# Reshaping a minibinder against a Burkholderiales protein

The starting design was a helical minibinder of 63 residues, lying across a helix, its flanking loops and a strand of the target, a putative restriction endonuclease domain-containing protein from Burkholderiales.

Target: MNAVVEPSRHKLTIDDFVRMGEAGIFAEDARIELIEGDLFDMPPIGTRHSSVSNRLTRLLVRLAGDAAIVSVGNPVLLPPWSMPQPDFLLLRPCADFYEAAHPGAGDVLLAIELGDATLRFDRITKARVYAANGINEYWVVDLPGRRLHVHRGPTPGGSWASVEKYDAPFRVSPAALPALTLSSDDLWPTRP

Starting design: MSEEERIDELVERLRKRANAEELLSFLEYFRSQWGASFPDKNNPKGRRFIDRLEEAYEEEKRK

The two are predicted to dock like this:
């Protein structure tokens, strides 16, 4: 009796992904991320996501100052298999603002994903990938639930030493930037 | 280098590190995504990529 053998799939590297883009085979308005050798076409952004994104953009730029570069929807290189575009990165200061090369995991002080349609992907797959690639701190903003998940202490196996859930009200700072404090009111203002 | 030449080179790079089963898996993967952003089916370059990948698979299958 023969076991059924599934065809193996060859993973795509970052080099493959970049060359695909350069070859012009993606749609012009494509929002594609490479994650563990697979291409993911990201869903359209809704108003819940864009509203919080706008608030967070203004906040992080003001609070980070010269302590970090704020990256908004730009790539990070997690070689050889992943090139995601986190909603936000707080990056180590760099004189050319990463003109010469995209940041790698060692440049990242904090990665943030705003999870609405992609919440499960952000909390499971991306959390594992970021940990396995040495991202030191990862936040998932649960947009439907108005909660924050804070991941610290990544392991090579893709787990985190801690994952803390914060329901509103909360105030949290990234470990690398203790003066930068995010409150739940910054994202979802309460009425007077 | 022209975009057509870039597509040919990309397929050859994939072929050099893949056996026939892996090429078939790539082909099936990209065909299942044909209506999405990669490859864009309304884009001649996306169509060329799939055609070249299929040619590569058929050649490797015969070995």
């Amino acid at each position: 009796m023969n076991a059924v053998v599934e065809p193996s799939r060859h993973k795509l590297t970052i080099d493959d992904f970049v060359r695909m883009g350069e070859a012009g085979i993606f749609a012009e308005d494509a929002r594609i991320e490479l994650i563990e050798g697979d291409l993911f076409d990201m869903p359209p952004i809704g108003t819940r996501h864009s509203s919080v994104s706008n608030r967070l953009t203004r906040l992080l730029v003001r609070l980070a100052g010269d302590a970090a570069i704020v990256s908004v929807g730009n790539p990070v290189l997690l070689p050889p298999w992943s090139m995601p575009q986190p909603d936000f990165l707080l990056l180590r200061p760099c004189a050319d603002f990463y003109e010469a090369a995209h940041p790698g995991a060692g440049d990242v002080l904090l990665a943030i994903e705003l999870g609405d349609a992609t919440l499960r992907f952000d909390r499971i797959t991306k959390a594992r990938v970021y940990a396995a690639n040495g991202i030191n701190e990862y936040w998932v903003v649960d947009l439907p639930g108005r909660r924050l998940h804070v991941h610290r202490g990544p392991t090579p196996g893709g787990s985190w030493a801690s994952v803390e859930k914060y329901d509103a009200p909360f105030r949290v700072s990234p470990a690398a930037l203790p003066a930068l404090t995010l409150s739940s009111d910054d994202l979802w203002p309460t009425r007077p | 280098m022209s975009e057509e030449e870039r597509i040919d080179e990309l397929v050859e790079r994939l072929r050099k590190r893949a056996n026939a089963e892996e090429l078939l898996s790539f082909l099936e993967y990209f065909r299942s995504q044909w209506g999405a952003s990669f490859p864009d089916k309304n884009n001649p370059k996306g169509r060329r990529f799939i055609d070249r990948l299929e040619e590569a698979y058929e050649e490797e299958k015969r070995k």

Helix 1 followed the target's helix, pairing Arg13 and Arg17 with target Asp15 and Asp16. Helix 2 set aromatic rings against target His10, Leu12 and Met20, while helices 3 and 4 met the loop around target Ile25. Residues belong to the binder unless marked as the target's.

Every structure and effect on binding here was computed, not measured. Each variant was built on the best design so far and compared with it, and only favored variants were carried forward.

## Tyr29→Val

We begin on helix 2, where Tyr29 hydrogen-bonded to the backbone of target Leu39. The calculation disfavored valine. It only grazed target Arg9, and Phe30 lost its packing on target Leu12. The short side chain probably could not reach the strand.

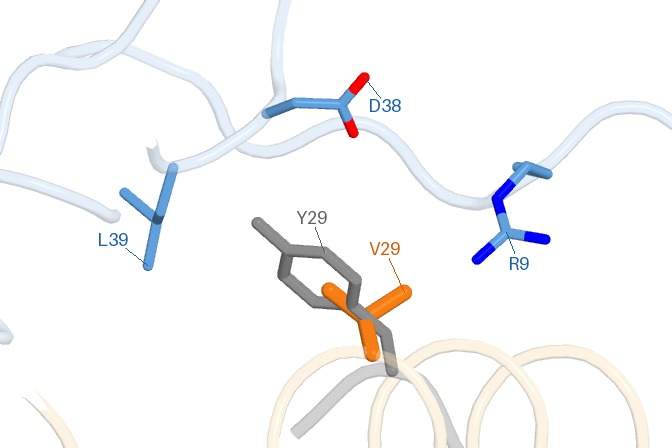
Tyr29→Val near target Arg9, Asp38 and Leu39, with the old side chain gray, the new one orange and target residues blue. In every panel, a dashed line is a polar contact in that particular model; some don't hold up in repeat predictions, and the text doesn't count them.

## Ala18→Phe

Ala18, in the loop after helix 1, had no lasting contact with the target. Phenylalanine was favored and kept. Its ring lay against target His10, Lys11 and Leu12, apparently covering surface that a methyl group left bare. Elsewhere, Phe49 gained contact with target Met20.

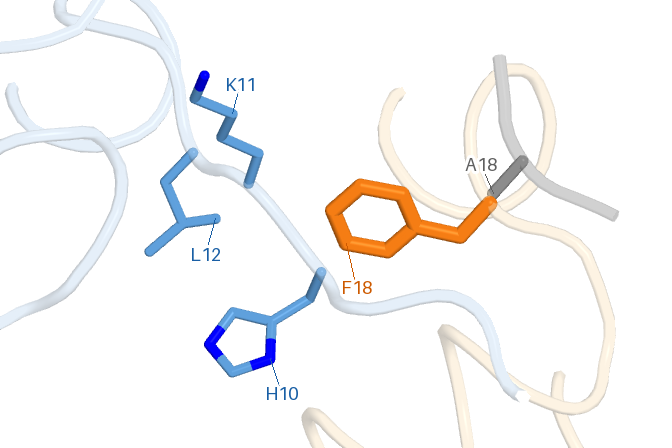
Ala18→Phe beside target His10, Lys11 and Leu12.

## Arg13→Lys + Arg17→Lys + Glu21→His

The arginines formed salt bridges with target Asp15 and Asp16, and Arg17 also bonded to the backbone of target Lys11. Glu21 brushed target Pro7 and Ser8. This variant was strongly disfavored and could not be placed reliably. Lysine keeps the charge but lacks arginine's broad hydrogen-bonding group, which may have mattered, although the mutations were not separated.

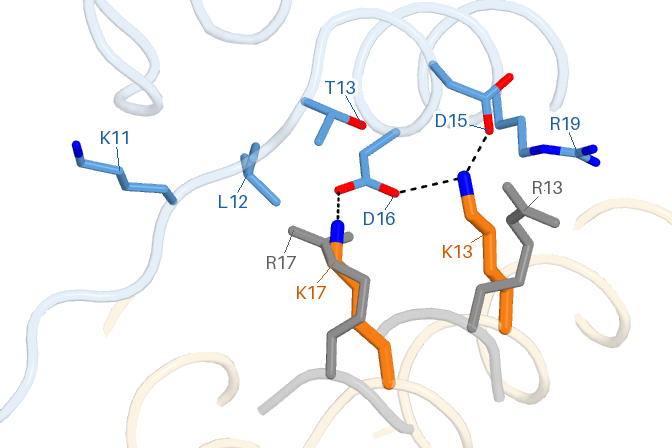
Arg13→Lys + Arg17→Lys near target Lys11, Asp15, Asp16 and Arg19.

## Lys45→Ile

Over on helix 4, Lys45 rested against target Gly24 and Ile25. Isoleucine was disfavored. It kept those neighbors, but helix 1 lost packing on target Arg19 and Ile25, so the branched side chain may have shifted the binder.

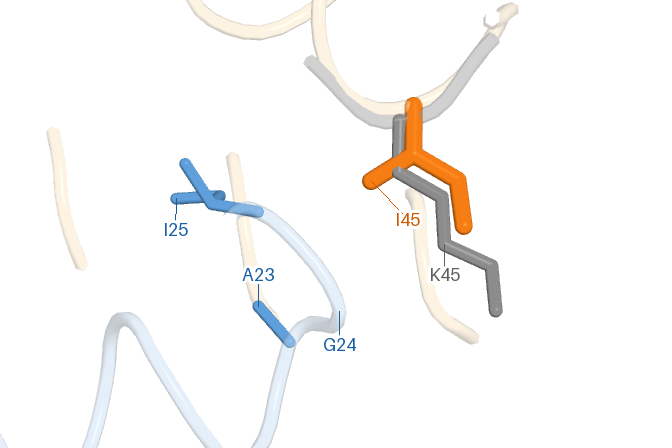
Lys45→Ile beside target Ala23, Gly24 and Ile25.

## Arg6→Lys + Glu21→Asp + Lys45→Asn

Arg6 lay on target Ala23, Glu21 skimmed target Pro7 and Ser8, and Lys45 met target Gly24 and Ile25. Favored by the calculation, this became the best design so far. Lys6 bonded to the backbone of target Glu22, Asp21 stayed peripheral, and Asn45 sat against target Gly24. Hydrogen-bond donors may suit the exposed carbonyls where the target's helix ends, but no single mutation can take the credit.

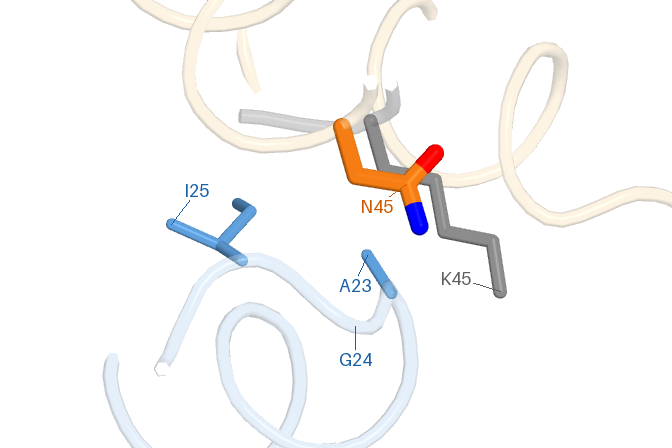
Lys45→Asn beside target Ala23, Gly24 and Ile25.

## Leu14→Ile + Ser25→Glu + Asn43→Asp

Leu14 touched target Asp16, Ser25 hydrogen-bonded to target His10, and Asn43 bonded to the backbone of target Ile25. The calculation disfavored the combination. Each replacement made only glancing contact, and Phe18 slipped off target Leu12. The lost hydrogen bonds plausibly contributed.

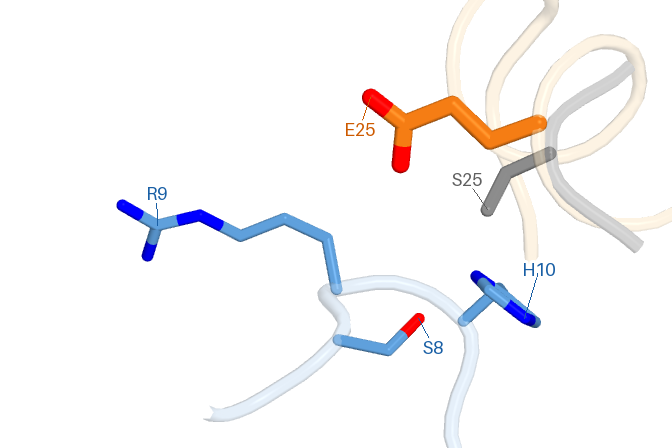
Ser25→Glu near target Ser8, Arg9 and His10.

## Asn45→Glu

Asn45 rested on target Gly24. Glutamate here was strongly disfavored, leaving no dependable model of the complex. A negative charge may sit poorly near the carbonyls at the end of the target's helix.

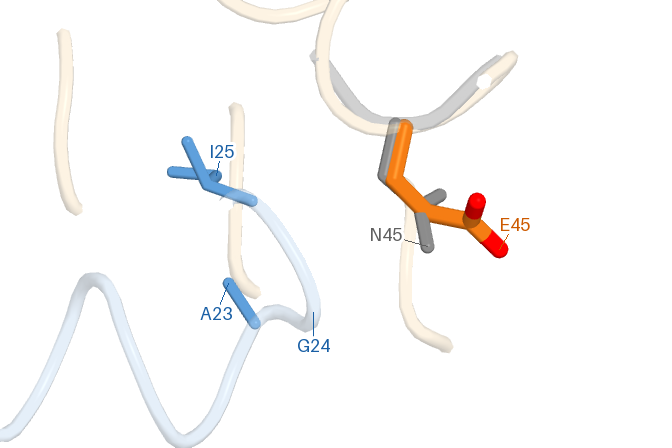
Asn45→Glu, overlaid on the earlier design's pose, near target Ala23, Gly24 and Ile25.

## Glu3→Leu

Early in helix 1, Glu3 touched target Ala23. The calculation was indifferent to leucine, so glutamate stayed. Leu3 made the same contact, suggesting a tolerant position, and extra packing by Phe38 brought no evident benefit.

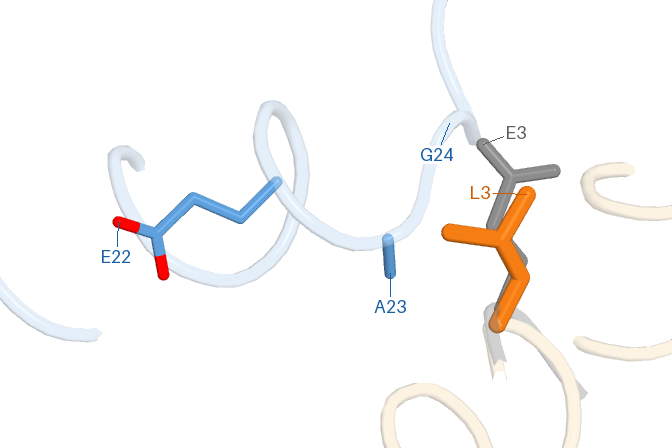
Glu3→Leu beside target Glu22, Ala23 and Gly24.

## Glu3→Leu + Arg13→Trp

Glu3 met target Ala23, while Arg13 lay against target Arg19 despite their like charges. The pair was disfavored. Trp13 still touched target Arg19 and bonded to target Asp16, but Phe30, Asn45 and Phe49 lost contacts. Since Leu3 alone was neutral, the bulky tryptophan was the likelier cause.

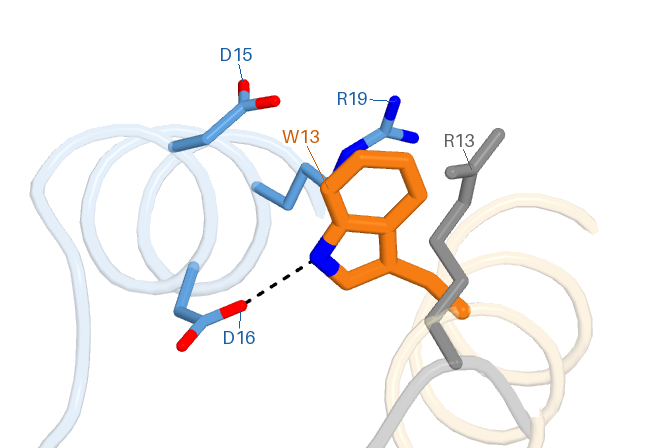
Arg13→Trp near target Asp15, Asp16 and Arg19.

## Glu3→Met + Asp21→Ile + Gly46→Ile + Phe49→Ile

Glu3 touched target Ala23, Asp21 and Gly46 grazed target Ser8 and Ile25 respectively, and Phe49 covered target Met20 and Ile25. The calculation strongly disfavored this set and gave no trustworthy placement. Crowding at position 46 or losing the ring at 49 could be responsible, though there were no contacts to judge by.

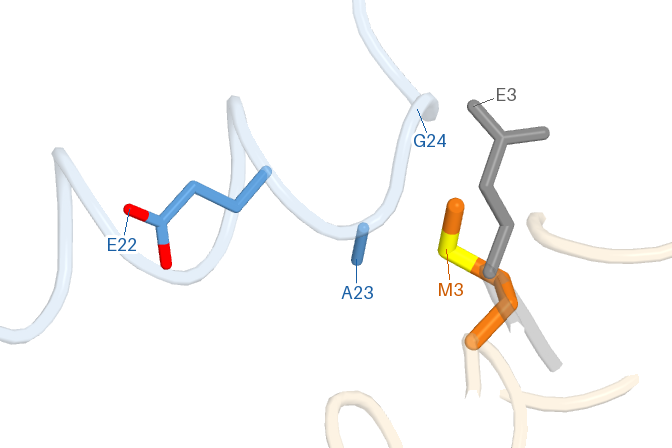
Glu3→Met near target Glu22, Ala23 and Gly24.

## Arg17→Ala

Recall that Arg17 paired with target Asp16 and bonded to the backbone of target Lys11. Alanine was strongly disfavored. It made no stable contact, and Ser25 lost its hydrogen bonds to target His10. The arginine therefore seemed to anchor this whole side of the interface.

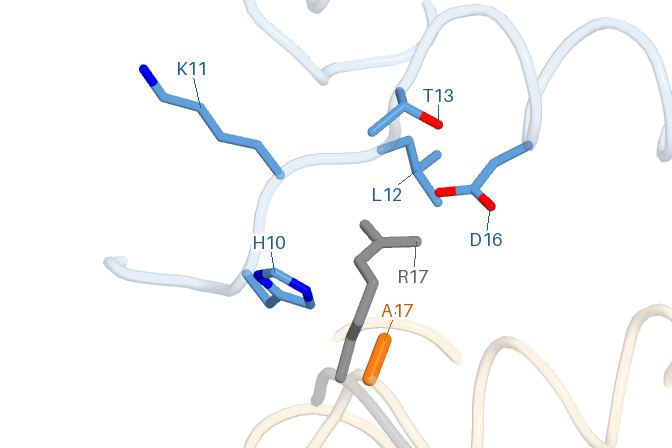
Arg17→Ala near target His10, Lys11 and Asp16.

## Gly46→Ser

Gly46, in helix 4, was just within reach of target Ile25. The calculation favored serine, which was carried forward. Its own contact stayed faint and did not explain the gain. The effect may have been indirect, since Phe38 now met target Phe26 and Leu39, although Phe30 lost packing.

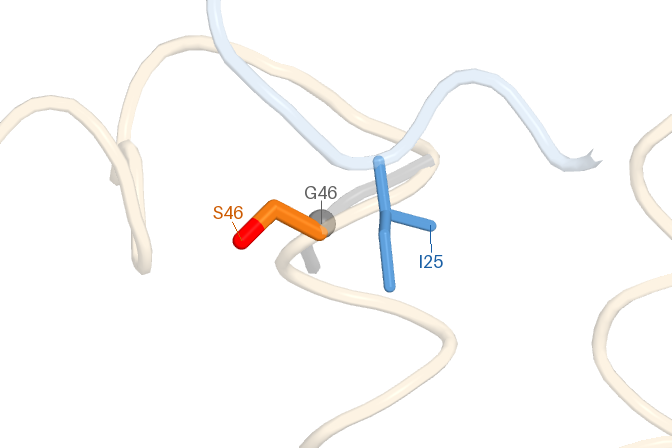
Gly46→Ser beside target Ile25.

## Tyr29→Phe

Tyr29 lay against target His10 and Leu39 and bonded to the latter's backbone. Phenylalanine was neither favored nor disfavored, and tyrosine remained. The ring kept its packing without the hydrogen bond. Taken with the valine result, this suggested that the ring mattered more than the hydroxyl.

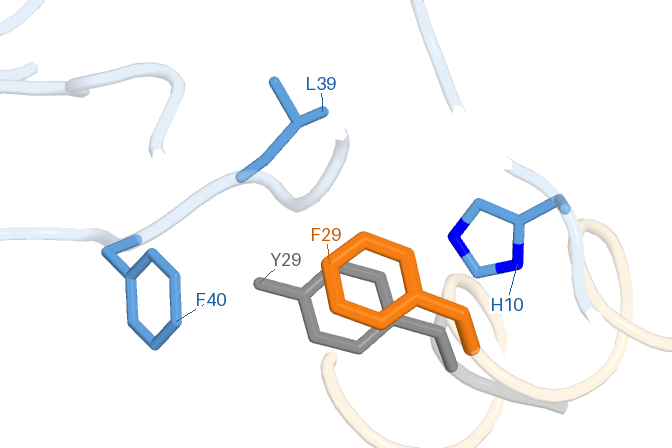
Tyr29→Phe near target His10, Leu39 and Phe40.

## Glu3→Asn + Gln33→Leu + Pro39→Lys + Asp40→Gln

Glu3 touched target Ala23 and Asp40 brushed target Ala27, while Gln33 and Pro39 had no regular partners. The calculation favored this variant, and all four mutations were kept. Leu33 now rested on target Leu39, whereas contacts at the other mutated positions changed little. That nonpolar pairing is a plausible reason, but it was not tested alone.

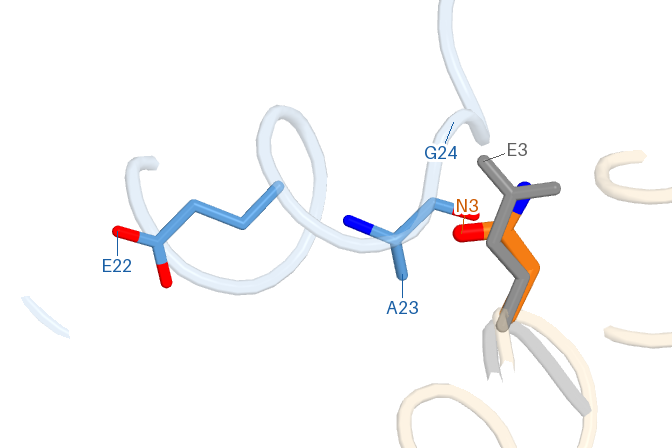
Glu3→Asn beside target Glu22, Ala23 and Gly24.

## Leu10→Ile + Glu22→Lys + Leu33→Gln

Leu10 lay on target Arg19 and Met20, Glu22 on target Ser8 and His10, and Leu33 on target Leu39. Together, the mutations were disfavored. Ile10 held its contacts, but Lys22 only skimmed target His10, Gln33 left the strand, and Ser25 lost its hydrogen bonds. Loosening along helix 2 was the likely cost.

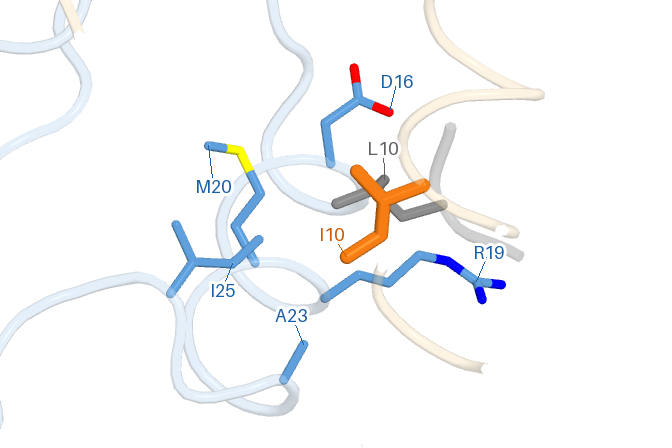
Leu10→Ile near target Arg19, Met20 and Ala23.

## Tyr29→Trp + Asn45→Trp

Tyr29 spanned target His10 and Leu39, and Asn45 by now bonded to the backbone of target Gly24. The calculation disfavored the tryptophans. Trp29 added contact with target Asp38, but neither position kept its hydrogen bond, and Leu10, Leu14 and Phe18 lost packing. Either large ring may have nudged the binder out of register.

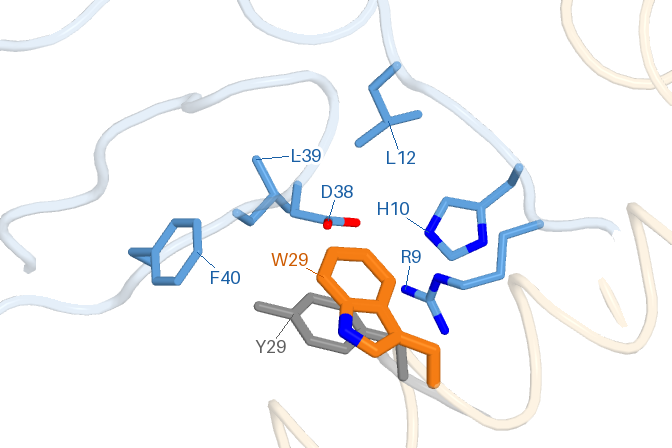
Tyr29→Trp near target His10, Asp38 and Leu39.

## Phe30→Ile + Ser46→Thr

Phe30 touched target Met20, Ile25 and Leu39, while Ser46 now bonded to the backbone of target Ile25. This pair was favored by the calculation and retained. Ile30 only grazed target Leu39, and Thr46 preserved the bond. Meanwhile, Lys39 gained a salt bridge with target Asp29, and Gln40 bonded to the backbone of target Ile25. Less bulk at position 30 may have let helix 3 settle, though threonine could also have contributed.

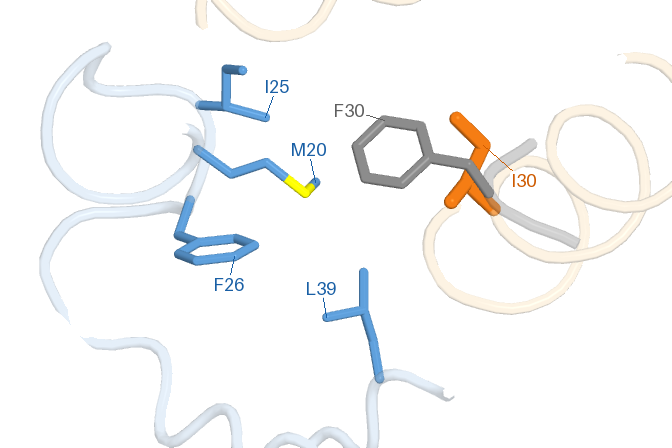
Phe30→Ile near target Met20, Ile25, Phe26 and Leu39.

## Phe26→Trp + Phe49→Glu

The binder's Phe26 sat among target His10, Leu12 and Met20, and Phe49 covered target Met20 and Ile25. Strongly disfavored, this variant had no credible placement. An oversized ring, a charge against nonpolar surface, or both could account for that.

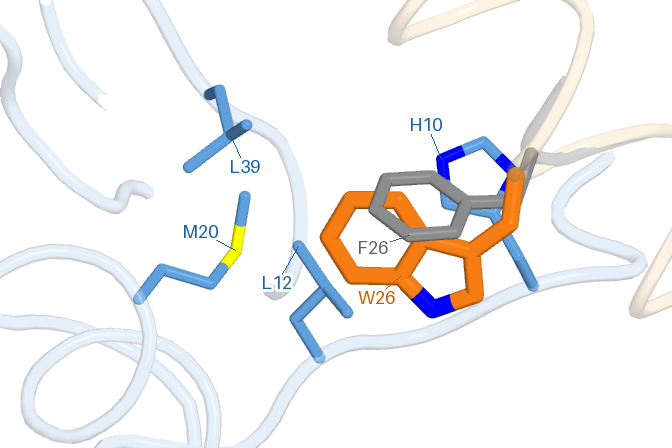
Phe26→Trp, overlaid on the earlier design's pose, near target His10, Leu12, Met20 and Leu39.

## The best design and what the predictions favored

The best design overall emerged from Phe30→Ile + Ser46→Thr. The calculation strongly favored it over the start, and its interface was predicted with confidence.

Final design: MSNEEKIDELVERLRKRFNADELLSFLEYIRSLWGASFKQKNNPNTRRFIDRLEEAYEEEKRK

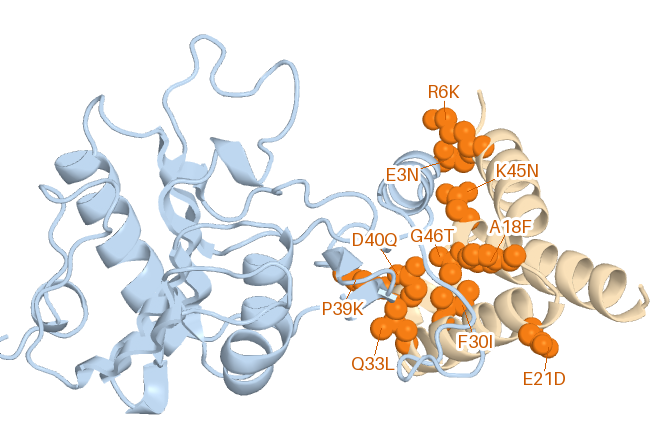
The final complex, with the target pale blue, the binder pale orange and side chains that differ from the start as orange spheres.

So what did this target want? On helix 1, the predictions most clearly favored arginine at 17, linking target Asp16 to the backbone of target Lys11. The best design also kept Arg13 opposite target Asp15 and Leu10 on target Met20. Around target His10, the predictions favored phenylalanine at 18 and tyrosine or phenylalanine at 29. Phe26, Leu33 and Phe49 completed the cover over target Leu12, Met20, Ile25 and Leu39, although their support came only from combined mutations.

Along the target's loops, the favored designs used compact hydrogen-bonding groups: Ser25 at target His10, and Asn43, Asn45 and serine or threonine at 46 beside target Gly24 and Ile25. Position 3 appeared tolerant, and position 30 did not need a ring when paired with Thr46.

The predictions argued against alanine at 17, valine at 29, and isoleucine or especially glutamate at 45. Every variant that introduced tryptophan was also disfavored, though each carried another mutation. Overall, they favored filling bare nonpolar surface without crowding it, while keeping polar side chains within reach of the target's exposed backbone.